Nanobody design against a RelE/ParE family toxin

The surface this nanobody covers is mostly helical, with one strand and some loops at its margins, and it presents nonpolar side chains next to charged ones. It belongs to a type II toxin-antitoxin system RelE/ParE family toxin from Actinomadura, and the sequence may be one domain of that protein. Every structure and outcome here is a computed prediction, and no affinity has been measured.

Target sequence: MGGGGPTGGDVPRGGHALPARGNRVKIEWSPAAKRSAARFMRDQDGMCRLVAAIDRLADDPRPPDAFIRGEYHRLRIGPYRVMYLIQDQLITIDHVDRIADQGE

Starting nanobody (VHH): QVQLQESGGGSVQAGGSLRLSCVASGSGRIVLDVDWYRQAPGKQRELVAGITISGRTNYGDFVKGRFTISRDNAKNTVYLQMDSLKPEDTAVYYCAAIFLISFDSSGTYWGHGTQVTVSS

Co-folded model of the target and the binder:
């Protein structure tokens, strides 16, 4: 059957309701970040860890292992580096690169 | 394609425990959020528990600390530990997972359900 549940009916997508705890910020991905990250989708394990780490930024936008360069925050997740900006209650993911032992 | 398979259902006496598993297979996609729902005859389907890709959890009010959701990303498996079971917990339990198709889109997939029966 199509995209419905086992009975054929739709279940509201909001079944995973987050309690409003006050300090969780919104995460948005820029078009450039989506394109840069898409290159690495074959690394399923690495991308899972990357997406999980980015999700945690909503609860902790400034983890101690993030570096600040100018206006950008940079976080390493395995072989990847994520560049992001923090503006009020919004984190914007700007770019994703793979470090991959290169000097370039 | 992606498939979700529930297991671990069965019959127990009130006060007993069960551990449900939801295994994602058919690979190539990142599993984001996974929820457990349940539906008893004549009742609406309701959220039991959910877990995000980062491990943040939430529970339906009726759970009252009796159930624990967890995930093991190495096995692509999400568990629902159900303790202190009551006859009111009798239902078909379904897992539902959101998969990342691309960074612009996601899809929701459902398992077939597993029966849990709790007798007095």
């Amino acid at each position: 059957m199509g995209g419905g549940g086992p009975t054929g009916g739709d279940v509201p997508r909001g079944g995973h309701a987050l309690p409003a705890r006050g300090n969780r910020v919104k995460i948005e991905w820029s078009p450039a970040a989506k394109r840069s990250a898409a290159r690495f989708m074959r690394d399923q394990d690495g991308m899972c860890r990357l997406v999980a780490a980015i999700d945690r930024l909503a609860d902790d936008p400034r983890p101690p292992d993030a570096f600040i360069r100018g206006e950008y925050h940079r976080l390493r997740i395995g072989p990847y580096r994520v560049m992001y900006l923090i503006q009020d209650q919004l984190i914007t993911i700007d770019h994703v690169d793979r470090i991959a032992d290169q000097g370039e | 394609q992606v498939q979700l398979q529930e297991s671990g259902g069965g019959s127990v006496q009130a006060g007993g425990s069960l551990r449900l598993s939801c295994v994602a297979s058919g690979s190539g996609r990142i599993v984001l959020d996974v929820d457990w729902y349940r539906q008893a005859p004549g009742k609406q389907r309701e959220l039991v528990a959910g877990i995000t890709i980062s491990g943040r959890t939430n529970y339906g009010d009726f759970v009252k600390g009796r159930f624990t959701i967890s995930r093991d990303n190495a096995k692509n498996t999400v568990y629902l530990q159900m303790d202190s079971l009551k006859p009111e917990d009798t239902a078909v339990y379904y897992c539902a997972a959101i998969f990342l198709i691309s960074f612009d889109s996601s899809g929701t997939y459902w398992g077939h359900g597993t029966q849990v029966t709790v007798s007095s």

Numbering runs sequentially along each chain and follows no antibody scheme. All mutations are in the binder, and each variant is compared with the template, the best design up to that point.

1. S27T/G28Y/I53K. In CDR1, S27 has no lasting contact and G28 makes a backbone hydrogen bond to target Q44. I53, in CDR2, lies against target C48, V51, A52 and D55. The calculation strongly disfavors this variant and finds no reliable binding mode. Lysine might reach target D55, but it also brings charge onto a mostly nonpolar patch, a plausible cost that cannot be separated from the CDR1 changes.

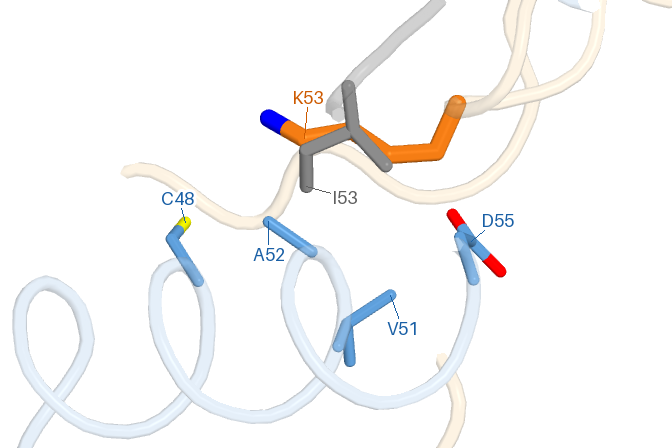
I53K beside target C48, V51, A52 and D55, with the old side chain gray, the new one orange and target residues blue. The close-ups each come from a single predicted structure, whose polar contacts are dashed; some don't hold up in repeat predictions, and the text doesn't count them.

2. R29K/I30V/S54D. In CDR1, R29 grazes target Q44 and I30 rests on target M41, M47 and C48. S54, in CDR2, contacts target D55 and R56 and hydrogen-bonds to the former. The variant is inferior by the score, and its placement is uncertain. Valine may fill the nonpolar patch less well, and aspartate could be repelled by target D55.

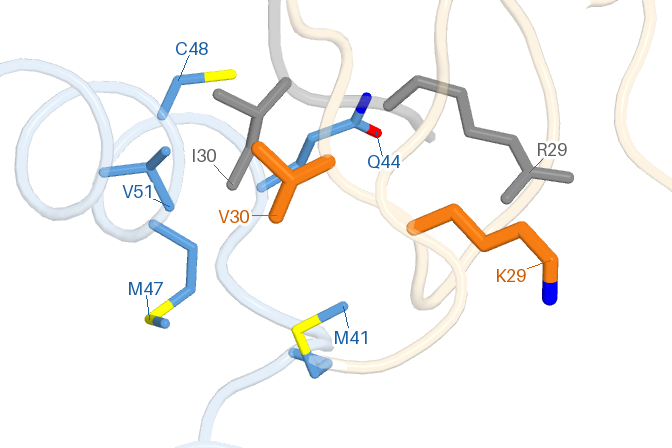
I30V and R29K with target M41, Q44, M47, C48 and V51.

3. R29Y/I53T. These replace the arginine at the edge of target Q44 and the isoleucine over target C48, V51, A52 and D55. The pair is expected to reduce affinity, and no dependable complex emerges. Threonine keeps the branched shape of isoleucine but offers less nonpolar surface, which may matter here, although the tyrosine could also be responsible.

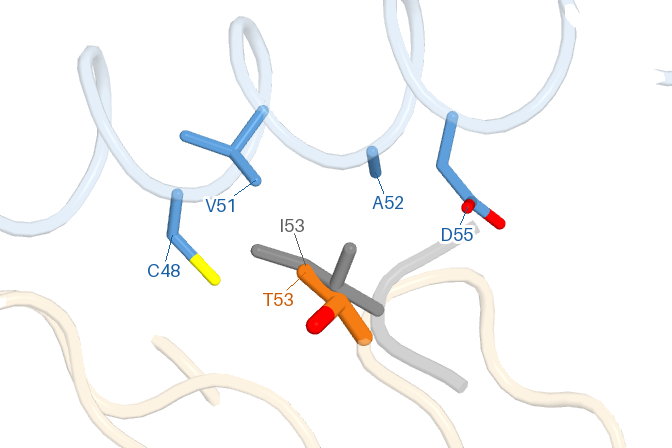
I53T with target C48, V51, A52 and D55.

4. R29F/S102D. R29 has only its marginal contact with target Q44, and S102, in CDR3, has no steady partner. The variant is favored by the calculation and becomes the template. The binder repositions: F29 makes a backbone hydrogen bond to target Q44, D102 brushes target A38 and M41, and framework N73 meets target C48. A backbone bond needs no particular side chain, so the benefit may come from how the loops sit.

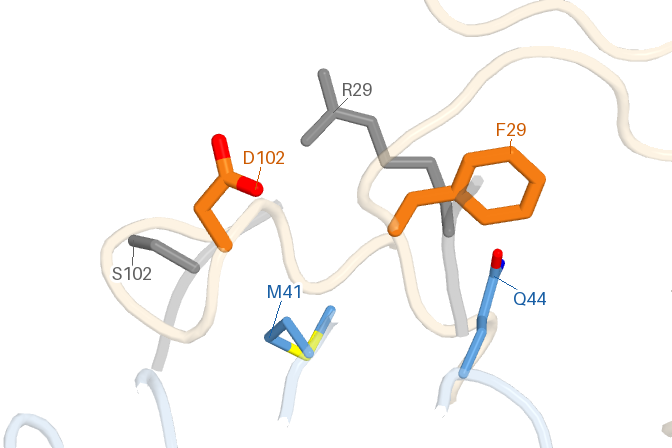
R29F and S102D with target M41 and Q44.

5. I30L/I98Y/F103V. I30 covers target M41, M47 and C48. In CDR3, I98 has no regular contact, while F103 sits among target W29, A37, A38, M41, M47 and V51. By the score, this combination is inferior. In an altered pose, L30 adds target V51 and other binder leucines find contacts, but Y98 only skims target K34, and V103 contacts that lysine alone. Valine is probably too small to take over the ring's role.

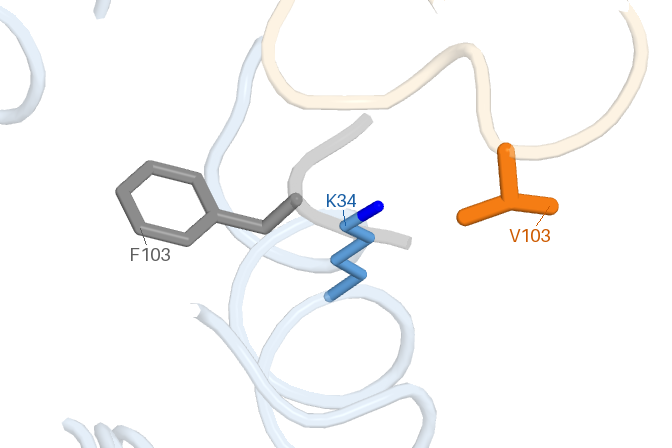
F103V near target K34, with the old binder superposed on the new pose.

6. N58Y/F103Y. N58, in CDR2, lightly touches target G14 and A17, and F103 occupies the nonpolar site around target W29 and M41. The calculation disfavors the pair and cannot place the binder with confidence. Tyrosine at 103 would bring a hydroxyl into surroundings with few hydrogen-bond partners, though added bulk at 58 is another possible cause.

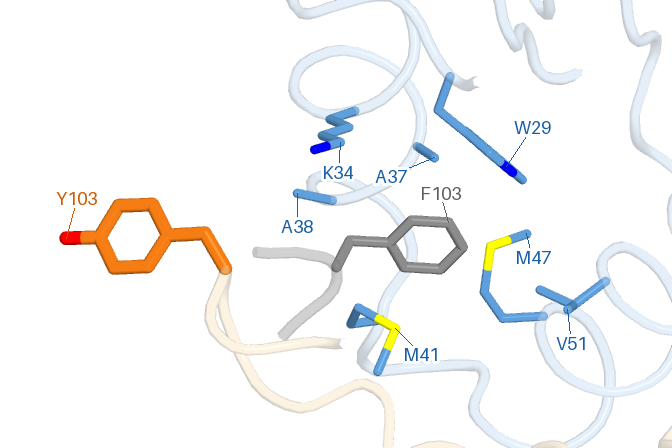
F103Y among target W29, K34, A37, A38, M41, M47 and V51, with the variant overlaid on the earlier pose.

7. D33L/F103W. D33, in CDR1, just reaches target R13, and F103 fills its site between target W29, A37 and M41. The variant is expected to reduce affinity greatly, with no trustworthy pose. Tryptophan may be too large for the site, and leucine removes a negative charge near an arginine-rich target loop.

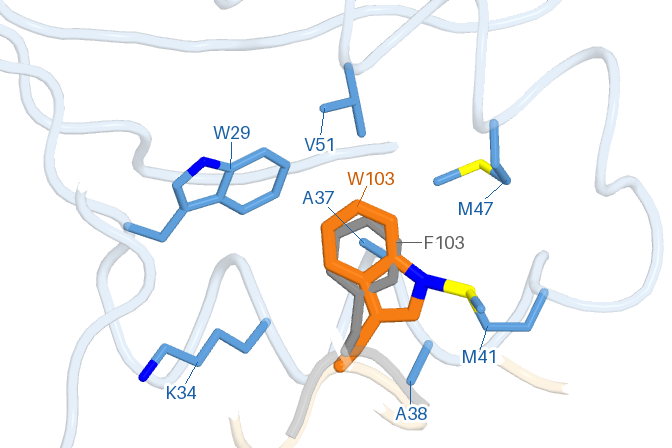
F103W with target W29, K34, A37, A38, M41, M47 and V51.

8. I51G/F103L. I51, in CDR2, makes no sustained target contact, in contrast to the well-surrounded F103. The result is inferior by the score. The binder moves, and L103 keeps target W29, A37 and M41 but loses A38, M47 and V51. Nonpolar character alone seems insufficient at 103, although glycine at 51 may also loosen CDR2.

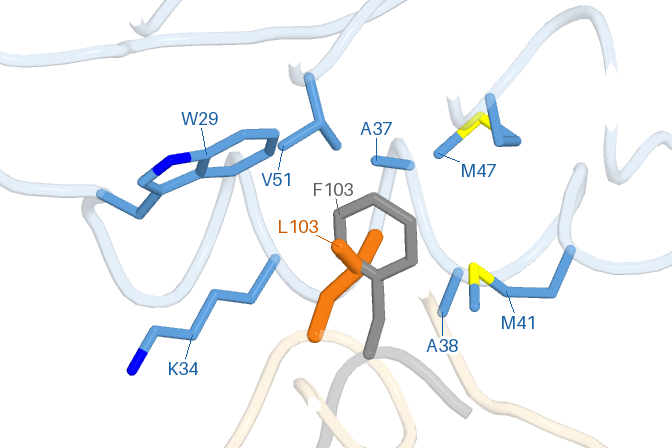
F103L with target W29, K34, A37, A38, M41, M47 and V51.

9. D33E/T108D. D33 is at the fringe of target R13, and T108, in CDR3, leans on target V11. This variant is disfavored by the calculation. E33 contacts target L18 and forms a salt bridge with target R21, but D108 has no stable partner, and the displaced binder loses the contact between its N73 and target C48. The new salt bridge apparently does not make up for what is lost.

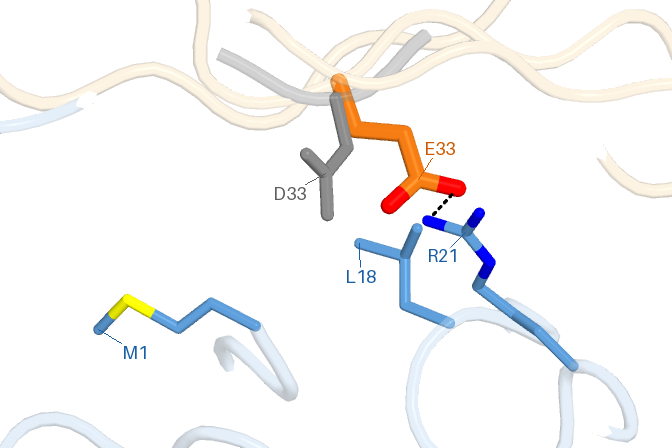
D33E with target M1, L18 and R21, the old binder being superposed on the new pose.

10. G28I/R56K. G28 grazes target M41. Binder R56, in CDR2, forms a salt bridge with target D59 but lies close to the like-charged target R24. The mutations are expected to enhance affinity and are carried into the template. After a change in pose, I28 lies against target M41 and Q44, K56 keeps the salt bridge without the close approach to R24, and binder S54 gains a backbone hydrogen bond to target D55. Added packing and reduced repulsion are both plausible contributors.

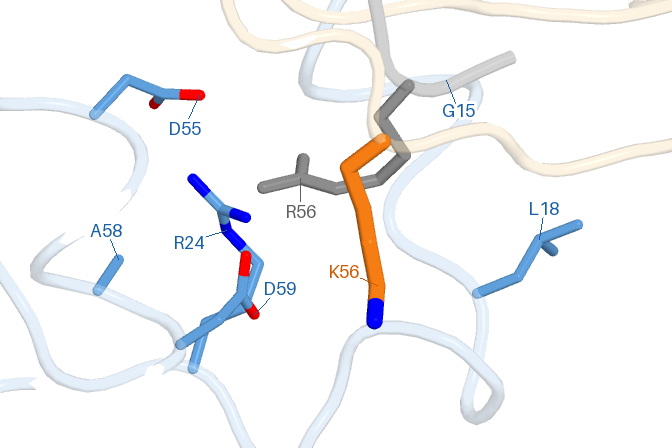
R56K with target R24, D55, D59 and nearby residues.

11. F99I/L100M/S106I. Of these CDR3 residues, only L100 reaches the target, faintly, at M41. The variant is superior by the score and becomes the template. I99 makes no steady contact, while M100 meets target P6 and I106 meets target G5. As the binder resettles, its F29 spreads over target M41, Q44 and M47, and its I28 and I30 give up M41. Better seating of F29 may be the gain, and the contacts with the glycine-rich, probably flexible target N terminus deserve less trust.

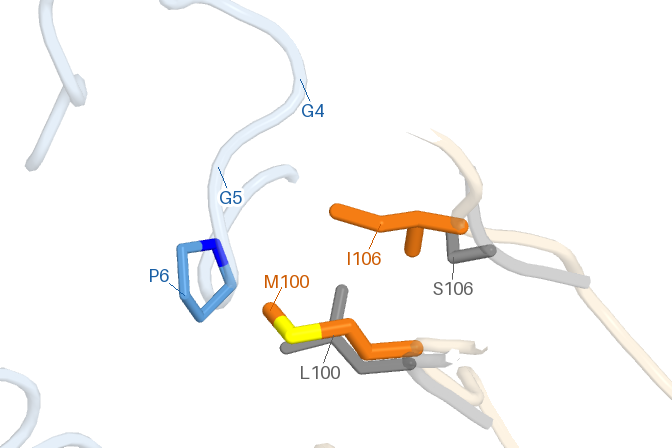
S106I and L100M with target G4, G5 and P6.

12. N58E/I98F/D102L. In this template, N58 lies against and hydrogen-bonds to target R21, I98 contacts target V11, and D102 contacts target M41. The calculation disfavors the variant by a wide margin. E58 forms a salt bridge with R21, but F98 has no lasting contact and L102 only skims target A38 and M41. Binder F29 also loses its packing against target M41, Q44 and M47, which may outweigh the new charge pair.

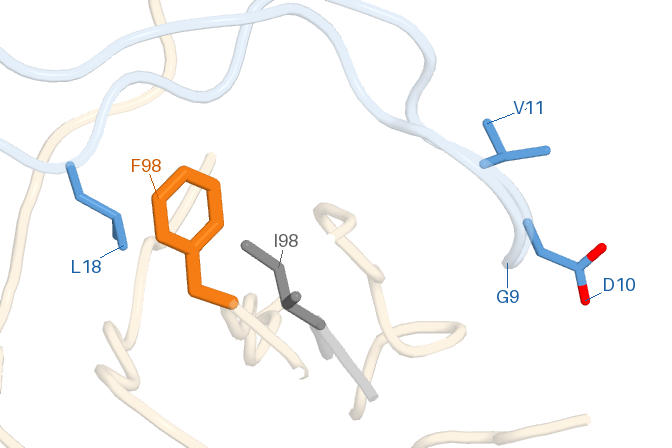
I98F with target G9, D10, V11 and L18.

13. I28G/I30M/I53K. I28 makes a backbone hydrogen bond to target Q44, I30 covers target M47, C48 and V51, and I53 covers target V51, A52 and D55. A large reduction in affinity is expected, and the binding mode is unresolved. Replacing these isoleucines probably disrupts a continuous nonpolar contact along the helical face.

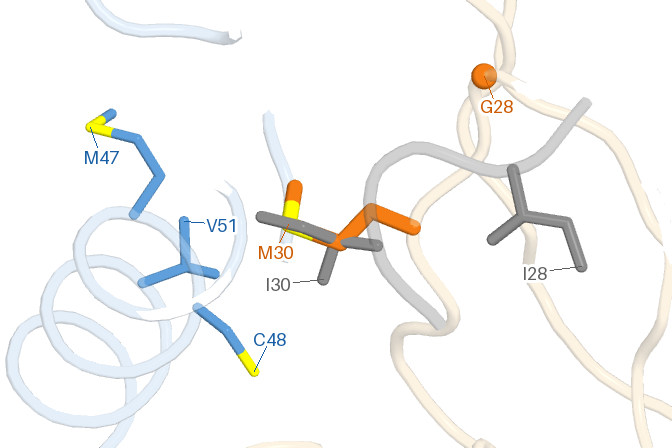
I30M and I28G with target M47, C48 and V51, the variant being overlaid on the earlier pose.

14. L32Y/S54N/N58Q. L32, in CDR1, touches target P6. S54 sits by target A52 and hydrogen-bonds to target D55 through both backbone and side chain, while N58 bonds to target R21. The variant is far inferior by the score. Y32 reaches target V51 and N54 bonds to target A52, D55 and R56, yet Q58 loses R21 and binder T52 loses its bond to D55. The larger side chains may disturb a closely fitted polar network.

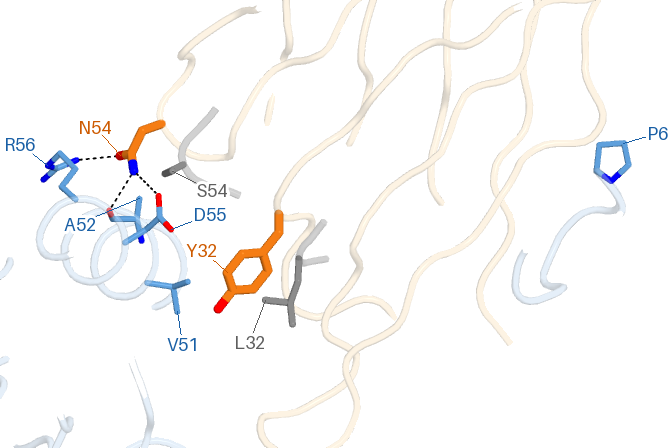
S54N and L32Y with target P6, V51, A52, D55 and R56.

15. L32Q/K56R/D104K. L32 contacts target P6, K56 lies along target R21 and pairs with target D59, and D104, in CDR3, grazes target K34. This set is strongly disfavored by the calculation. Binder R56 keeps the salt bridge, Q32 scarcely reaches target V51, and K104 has no steady partner. In the new pose, binder S54 loses its backbone bond to target D55. That loss, or a positive charge near target K34, may contribute.

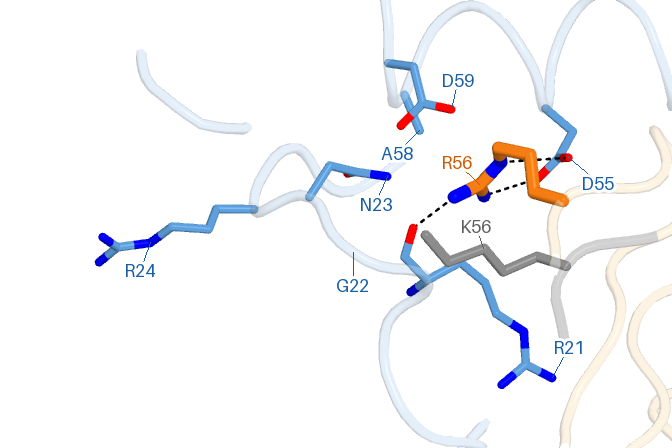
K56R with target R21, R24, D55, D59 and nearby residues.

16. G50Y/N58Q/I101W. In CDR2, G50 lightly touches target R21, to which N58 hydrogen-bonds. I101, in CDR3, brushes target M41. The variant is expected to reduce affinity. Y50 now lies against R21, Q58 loses steady contact, and W101 remains peripheral. The binder also shifts so that its I28 and I30 regain target M41 while its F29 loses its packing, apparently a poor exchange.

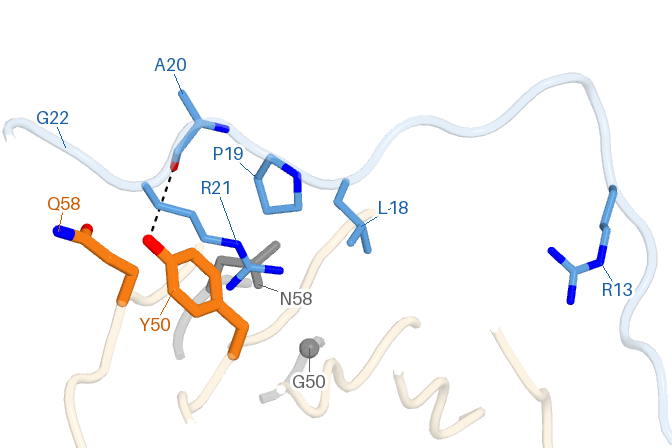
N58Q and G50Y with target R13, L18, P19, R21 and nearby residues.

17. I53G/S54K/N58R. These CDR2 positions supply packing against target V51 and A52 and hydrogen bonds to target D55 and R21. By the score the variant is much inferior, and no credible pose is found. Glycine removes the nonpolar side chain at 53, while the new positive charges could be repelled by target R56 and R21.

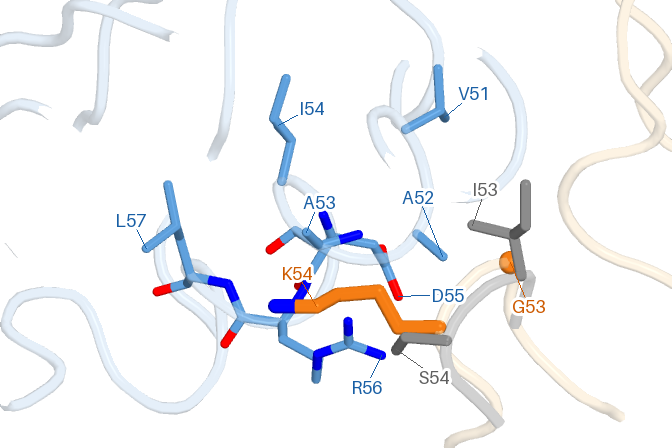
S54K and I53G with target V51, A52, D55, R56 and their neighbors, the variant being overlaid on the earlier pose.

18. F29I/D33I/S54G. F29 covers target M41, Q44 and M47, D33 now forms a salt bridge with target R21, and S54 bonds to target D55. The calculation heavily disfavors the combination. I29 keeps only M41 and the backbone bond to Q44, I33 grazes target G14, and G54 has no stable contact. The binder moves, its D35 and T52 lose target R21, and T52 also loses target D55. Reduced aromatic packing and a broken network around R21 are likely contributors.

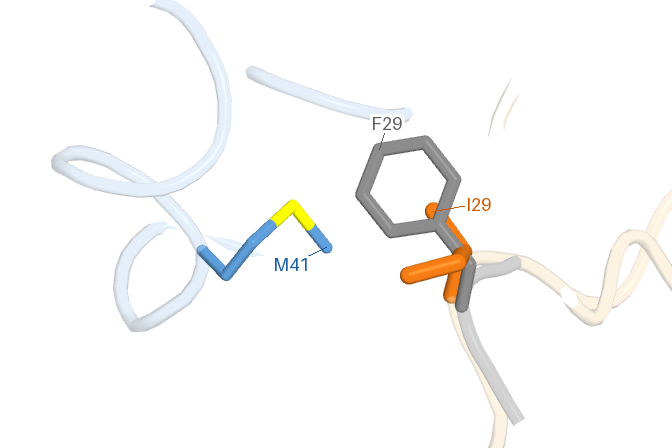
F29I beside target M41, with the old binder superposed on the new pose.

19. S54G/I98K/M100L. S54 lies by target A52 and bonds to target D55, I98 touches target V11, and M100 touches target P6. The variant is expected to enhance affinity and becomes the template. G54 makes backbone hydrogen bonds to target D55 and R56, while K98 and L100 have no steady contacts. Glycine may let the backbone fit closely against the helix. Since it also appears in variant 18, any benefit seems to depend on its surroundings, here with binder F29 and D33 intact.

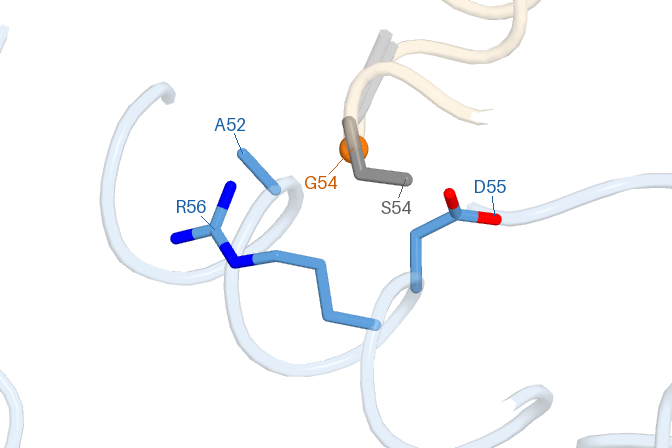
S54G with target A52, D55 and R56.

Variant 19 is the best design overall, far superior to the start by the score and with a confidently predicted interface. It carries G28I/R29F/S54G/R56K/I98K/F99I/S102D/S106I, with position 100 back to leucine.

Final nanobody: QVQLQESGGGSVQAGGSLRLSCVASGSIFIVLDVDWYRQAPGKQRELVAGITIGGKTNYGDFVKGRFTISRDNAKNTVYLQMDSLKPEDTAVYYCAAKILIDFDSIGTYWGHGTQVTVSS

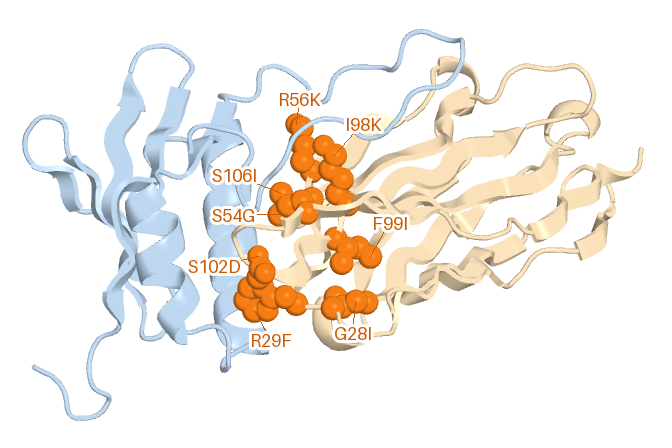
The final complex, with the target pale blue, the binder pale orange and side chains that differ from the start as orange spheres.

Because every variant changes several residues, the preferences at single positions are inferences. The predictions favor nonpolar coverage of the helical face: binder F29 over target M41, Q44 and M47, I30 over target M47, C48 and V51, and I53 over target V51 and A52. Binder I28 and F29 also hold target Q44 through their backbones. Phenylalanine is preferred at binder 103, against target W29, K34, A37, A38 and M41, and every variant with a smaller, larger or more polar residue there is disfavored.

At the polar edge, the predictions favor compact partners: binder T52 and the backbone of G54 for target D55, and binder N58 and D35 for target R21. They also favor lysine at binder 56, beside target D59, and retaining aspartate at binder 33, despite its final proximity to target D55. The calculation argues against replacing binder I30 or I53, lengthening the side chains at 54 or 58, and accepting a new salt bridge at the expense of established packing.